Variants of a minibinder against a LUD domain-containing protein

The target is a LUD domain-containing protein from Bacillota.

Target sequence: MGGSASLDECGILPLLRSGDYTFLDRYAPGIKAQQVEEVFRQSFFADSYLCSSNAVTENGELYNMDGNANRVAAMTFGPKSVILVVGYNKVVRDLAEAERRVQEVAAPANAKRLGCKTPCAATGVCVDCKSDARICCTAVIHRRQRVKGRIKVILVGEALGF

Starting binder sequence: DKEEKEFEKVVKRLIKRYKEAKKESDNPDKFSSSKPKYAPSKKTGKKTKYLLLTINGIWIYFIYGKSKEDIQLMLELLKEEDKKQ

The predicted pose of the binder on its target:
């Protein structure tokens, strides 16, 4: 599972922890950084990877900006299935709007949520910073899927995340 | 009510763009839409209405509920579908 405010808001973590699934839990109590990294690596072999998308275009494209990139890597290859939970607020017209939304809305809000020492966390405005704490490190666009149905989007009628 | 109206606008725009994209595509068979479907809750007997749209190999499930139970039911449905592969 990848980290996401959308997943936290919809209550999926308690379901996954209920024991009906083999769950690789990066947030397990007492988990150490080395164990978290192992969870990331084991996730590439998972049957299903659950996360969200920063934007979904009206043409069915996915736009994502990541810091550590384990999420976008798993979306791209490894897990047999990817399930995305996305609020309607993240649907945008095209890729140009997707990039603008992430840069102007989602990334500053996420930097603030994570407590990053970046200009955008302090001001709410992206300045394309060169901070060591920058979280906008890897952008990935998924234009289409050759393996039909590997990526599935659950689009909900509620605003979720950033 | 406000979120429901905004969601309906998003659904309408996606369906419109899907039709335009299918019309312009060299491979229109990569585009499909379903009639409304229902995912029943085995716990409560309630049903979650949804619509499936496929665009260039990505499957988009529009769910017409926004409760945590609706989302959990859709997740369970999709994981059961994954087991059949």
């Amino acid at each position: 599972m990848g980290g996401s405010a959308s997943l936290d808001e919809c209550g999926i973590l308690p379901l996954l922890r209920s024991g009906d699934y083999t769950f690789l839990d990066r947030y397990a109590p007492g988990i150490k950084a080395q164990q978290v990294e192992e969870v990331f690596r084991q996730s590439f072999f998972a049957d299903s990877y659950l996360c969200s998308s920063n934007a979904v275009t009206e043409n069915g494209e996915l736009y994502n900006m990541d810091g550590n990139a384990n999420r976008v890597a798993a979306m791209t290859f490894g897990p047999k299935s990817v399930i995305l939970v996305v609020g309607y607020n993240k649907v945008v017209r095209d890729l140009a709007e997707a990039e603008r939304r992430v840069q102007e809305v989602a990334a500053p809000a996420n930097a603030k949520r994570l407590g990053c020492k970046t200009p955008c966390a302090a001001t709410g405005v992206c300045v394309d910073c060169k901070s060591d704490a920058r979280i906008c490190c890897t952008a990935v666009i998924h234009r289409r899927q050759r393996v039909k149905g590997r990526i599935k989007v659950i689009l909900v009628g509620e605003a979720l995340g950033f | 009510d406000k979120e429901e109206k905004e969601f309906e606008k998003v659904v309408k725009r996606l369906i419109k763009r899907y039709k335009e994209a299918k019309k312009e595509s060299d491979n229109p068979d990569k585009f499909s839409s379903s009639k409304p479907k229902y995912a029943p809750s085995k716990k409560t007997g309630k049903k979650t209405k949804y619509l499936l749209l496929t665009i260039n190999g990505i499957w988009i499930y529009f769910i017409y509920g926004k409760s945590k139970e609706d989302i959990q039911l859709m997740l369970e449905l999709l994981k059961e579908e994954d087991k059949k592969q």

Every binding outcome here is a prediction drawn from a computed structure, and neither structures nor outcomes are measured.

Lys30Asp is evaluated against the starting binder, and the predicted effect is favorable. In this binder loop, lysine sits near the like-charged target Arg144, whereas aspartate forms salt bridges with target Arg144 and Lys148. Turning repulsion into attraction probably explains the gain. This variant becomes the reference, the best design so far and the basis for further edits.

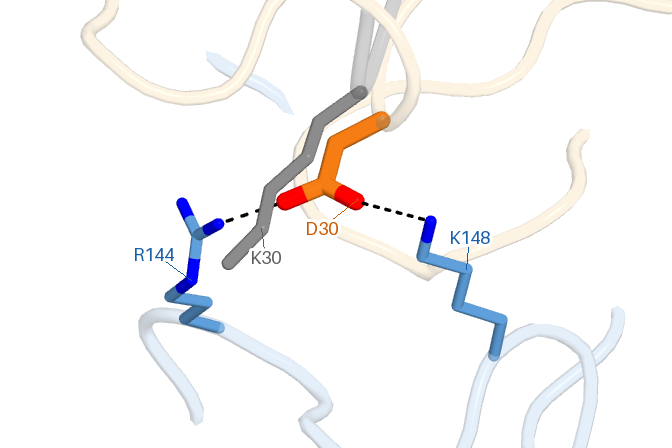
Lys30Asp near target Arg144 and Lys148, with the old side chain gray, the new one orange and target residues blue. Throughout, dashed lines are the polar contacts of just the one model drawn; the discussion ignores those that don't recur across predictions.

Asp82Pro is flagged as probably binding more loosely than the reference. The aspartate, in the binder's second helix, pairs with target Lys152, while proline finds no lasting partner. The lost salt bridge and proline's poor fit in helices may both contribute, and the edit is dropped.

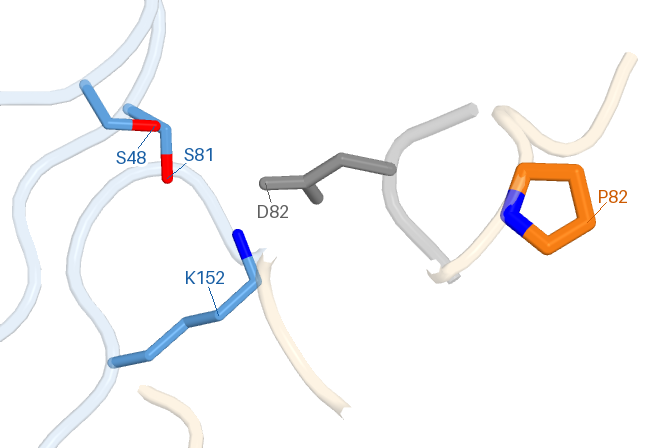
Asp82Pro near target Ser48, Ser81 and Lys152.

With Ile71Thr, the binder is expected to bind about as tightly as the reference. From the second helix, isoleucine rests against target Cys10, Ile12 and Val156, and the smaller threonine reaches only Cys10. A new hydrogen bond from binder Gln72 to the backbone of target Gly11 may help compensate. The reference stands.

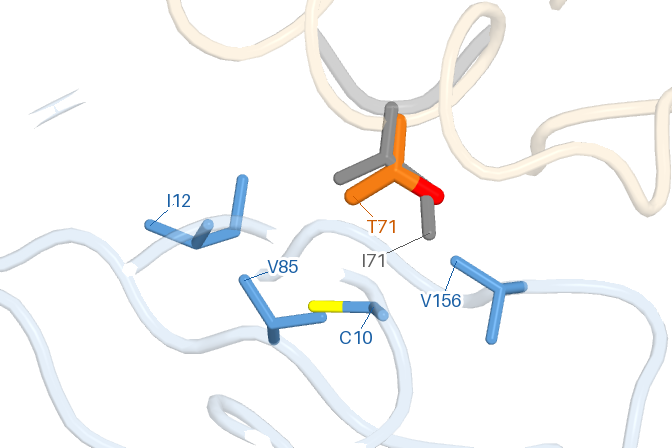
Ile71Thr near target Cys10, Ile12 and Val156.

The binder carrying Glu3Leu/Ile58Asn is predicted to fall far short of the reference. In the reference, binder Glu3 touches target Tyr88, and binder Ile58, in the fourth strand, lies against target Leu62 and Gln145. The variant cannot be placed reliably on the target, so its contacts are unknown and neither edit can be singled out. Both are dropped.

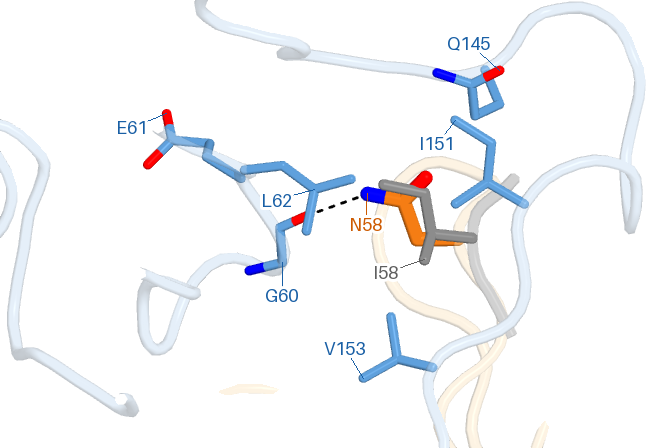
Ile58Asn, with target Leu62, Gln145 and Val153.

Should the binder carry Ala21Leu, its predicted affinity rises sharply. Alanine, in the first helix, has no stable contact with the target, but leucine reaches target Asn59. The added packing is the likely cause, apparently outweighing losses elsewhere, including the salt bridge from binder Asp30 to target Lys148. This variant becomes the reference.

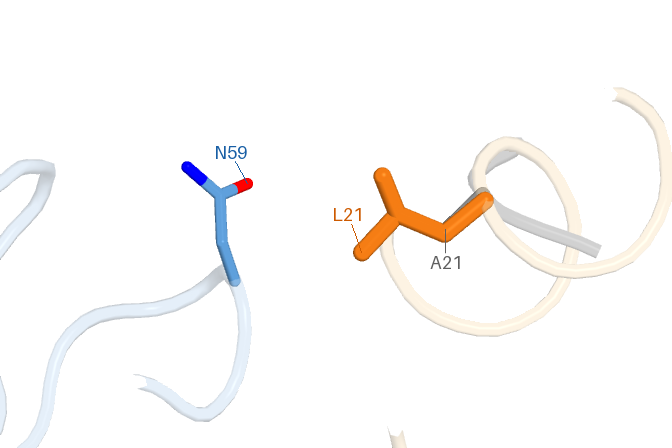
Ala21Leu near target Asn59.

In the case of Asn56Asp/Ile58Gln, modelled binding suffers. Binder Asp56 gains a salt bridge to target Arg144 but loses the backbone hydrogen bond to target Gln145. Binder Gln58 bonds to the backbone of target Gly60, where isoleucine only grazes a partly nonpolar patch. The new polar contacts may not repay the cost of shedding water, though the trial does not separate the edits. Neither is kept.

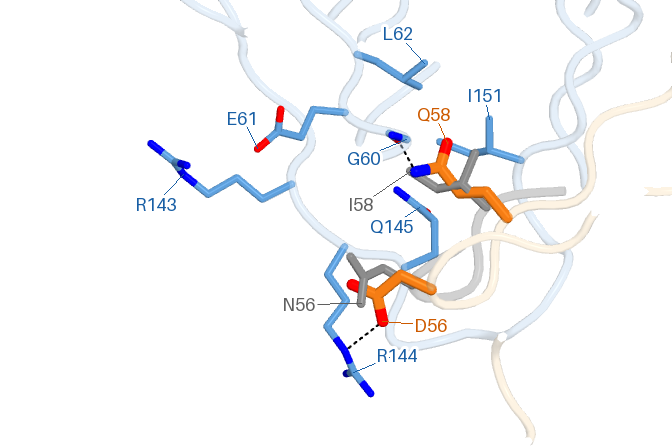
Asn56Asp/Ile58Gln near target Gly60, Arg144 and Gln145.

Leu21Thr/Lys66Ser is evaluated, and the prediction is strongly unfavorable. Binder Thr21 hardly reaches target Asn59, while binder Ser66, in a loop, keeps contact with target Glu158 but loses Gly157. The earlier gain from leucine suggests that its removal matters, although both shorter side chains may contribute. The reference stands.

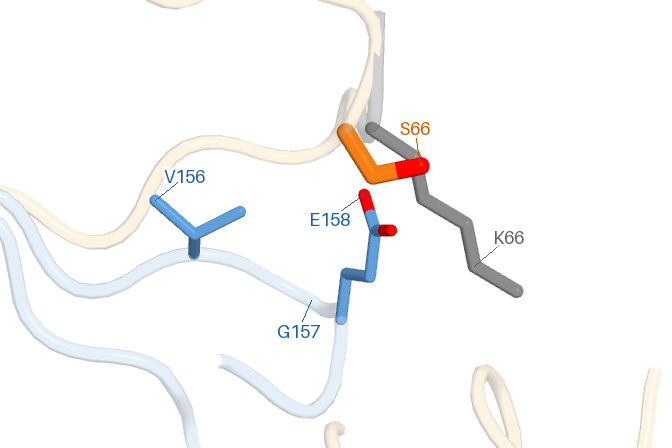
Lys66Ser near target Gly157 and Glu158.

Trp59Ala is flagged as probably indistinguishable from the reference in computed binding. Removing the ring from the fourth strand ends its packing against target Lys148 and Gly149, yet alanine still touches target Lys152 and keeps the backbone hydrogen bonds to target Ile151 and Val153. The large side chain appears dispensable, but the edit is not carried forward.

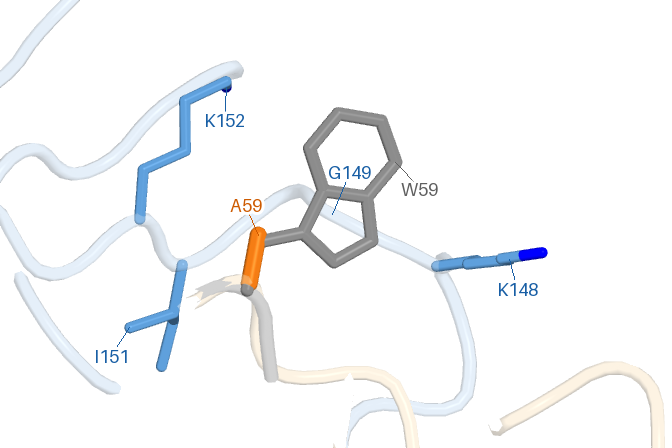
Trp59Ala near target Lys148, Gly149, Ile151 and Lys152.

With Lys79Thr, binding is expected to stay about the same. Lysine, in the second helix, leans on target Tyr21, which threonine merely brushes. That contact may be worth little, or new packing between binder Leu75 and target Leu50 may offset it. The reference is unchanged.

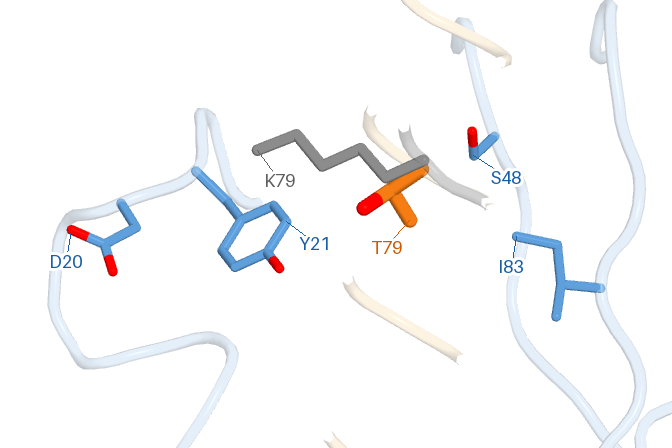
Lys79Thr near target Tyr21, Ser48 and Ile83.

The binder carrying Gln85Ser roughly matches the reference in predicted binding. The terminal glutamine only skims target Lys148, and serine makes no persistent contact, so little seems to be at stake. The edit is set aside.

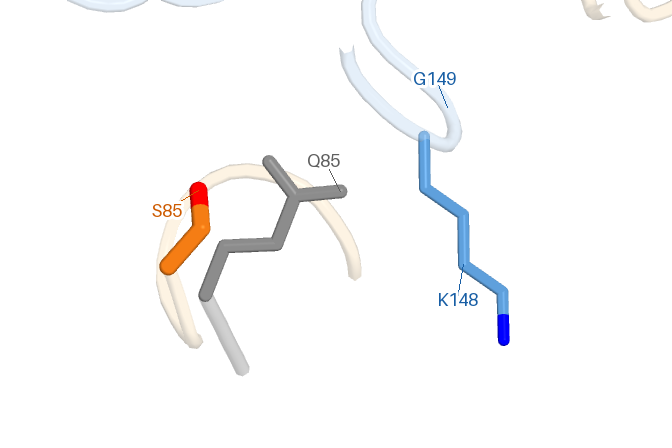
Gln85Ser near target Lys148 and Gly149.

Should the binder carry Lys66Asn, its computed affinity falls. Like serine, asparagine touches target Glu158 but not Gly157. Lysine's length, and perhaps its positive charge beside the glutamate, seem to suit this target loop. The reference keeps its lysine.

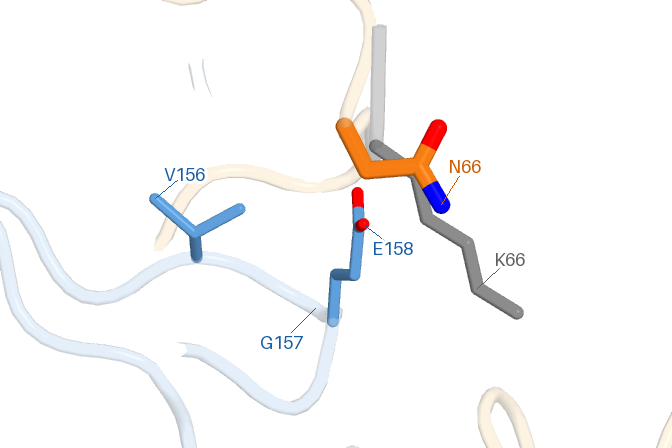
Lys66Asn near target Gly157 and Glu158.

As for Glu3Lys, predicted binding suffers. The new lysine, early in the first helix, retains contact with target Tyr88 and adds a salt bridge to target Glu158. Binder Ile55 loses touch with target Asn59, but that also happens in neutral trials, so the contacts do not explain the decline. The edit is dropped.

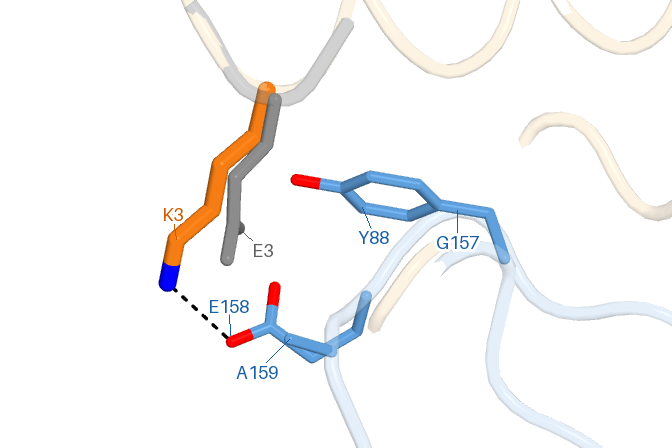
Glu3Lys near target Tyr88 and Glu158.

Glu6Gln/Met74Gln is evaluated, and the computed effect is unfavorable. Binder Gln6 rests on target Tyr88, as glutamate does, while binder Gln74 sits against target Ile154, which methionine only grazes. Placing an amide against a hydrophobic side chain may be costly, but the lost charge at binder position 6 could also matter. Neither edit is kept.

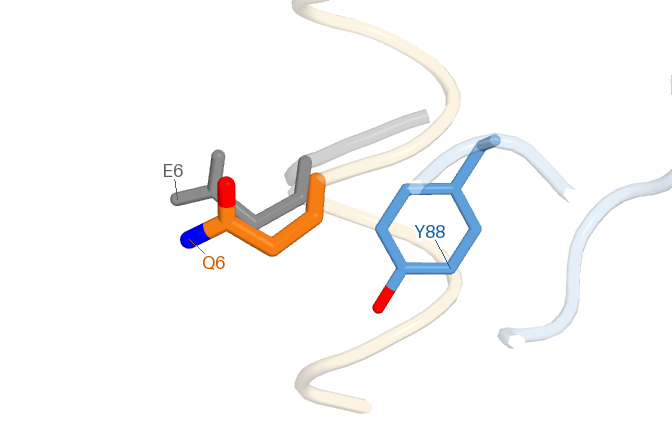
Glu6Gln near target Tyr88.

Trp59Pro/Phe62Pro is flagged as probably tighter than the reference in modelled binding. Both prolines lie in the fourth strand. Binder Pro59 keeps a backbone hydrogen bond to target Val153 but, having no amide hydrogen, loses the one to Ile151. Binder Pro62 contacts target Leu155, as phenylalanine does. Elsewhere, binder Phe7 and Val10 settle against target Tyr88, and binder Asp30 regains target Lys148. Proline usually disrupts strands, but here it may hold the backbone in a suitable shape. Neither edit can be credited alone, and the pair enters the reference.

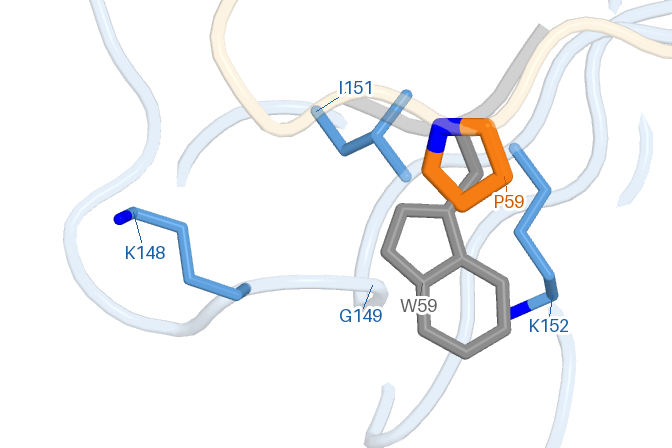
Trp59Pro near target Gly149, Ile151 and Lys152.

With Ile60Leu/Asp82Gln, the binder is expected to bind about as tightly as the reference. Binder Leu60 keeps contact with target Val153 but loses Leu155. Binder Gln82 gives up the bond to target Ser81 and replaces the salt bridge to target Lys152 with a hydrogen bond. Unlike proline, it preserves a polar link, which may suffice. The reference stands.

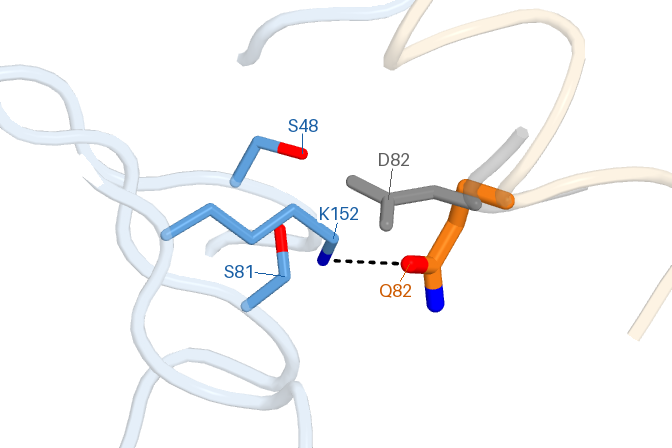
Asp82Gln near target Ser48, Ser81 and Lys152.

The binder carrying Asn56Gln is predicted to roughly match the reference. In this loop, asparagine forms hydrogen bonds to target Arg144 and the backbones of target Gly60 and Arg143. Glutamine bonds instead to the backbone of target Asn59, suggesting that a neutral amide can find alternative partners here. The edit is not kept.

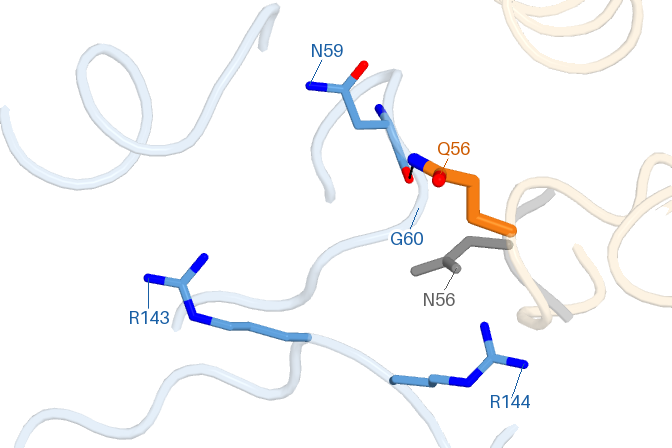
Asn56Gln near target Asn59, Gly60, Arg143 and Arg144.

The best design overall carries Lys30Asp/Ala21Leu/Trp59Pro/Phe62Pro. It is predicted to bind far better than the starting binder, and its interface is modelled with confidence.

Final binder sequence: DKEEKEFEKVVKRLIKRYKELKKESDNPDDFSSSKPKYAPSKKTGKKTKYLLLTINGIPIYPIYGKSKEDIQLMLELLKEEDKKQ

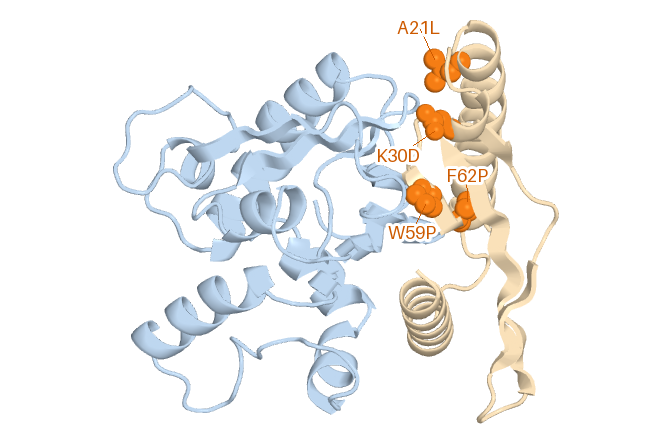
The final complex, with the target pale blue, the binder pale orange and side chains that differ from the start as orange spheres.

The predictions favor a binder whose fourth strand pairs with the backbone of target Val153 and Leu155, supported by hydrophobic side chains from both helices. Binder Phe7, Val10 and Leu14 cover target Tyr88 and Val91, while binder Leu75 and Leu78 cover target Ile83 and Ile154, although no trial edits these binder residues. The clearest preferences in the binder are a hydrophobic side chain at position 21 long enough to reach target Asn59, a negative charge at 30 facing target Arg144 and Lys148, and lysine at 66 beside target Gly157 and Glu158. Binder position 82 appears to need a polar partner for target Lys152, and prolines at 59 and 62 are favored together over the aromatic pair.

The predictions argue against lysine at binder positions 3 and 30, short side chains at 21 and 66, and proline at 82. Polar replacements for binder Ile58 and Met74 also warrant caution, though they appear only alongside other edits. An added salt bridge does not by itself ensure better predicted binding.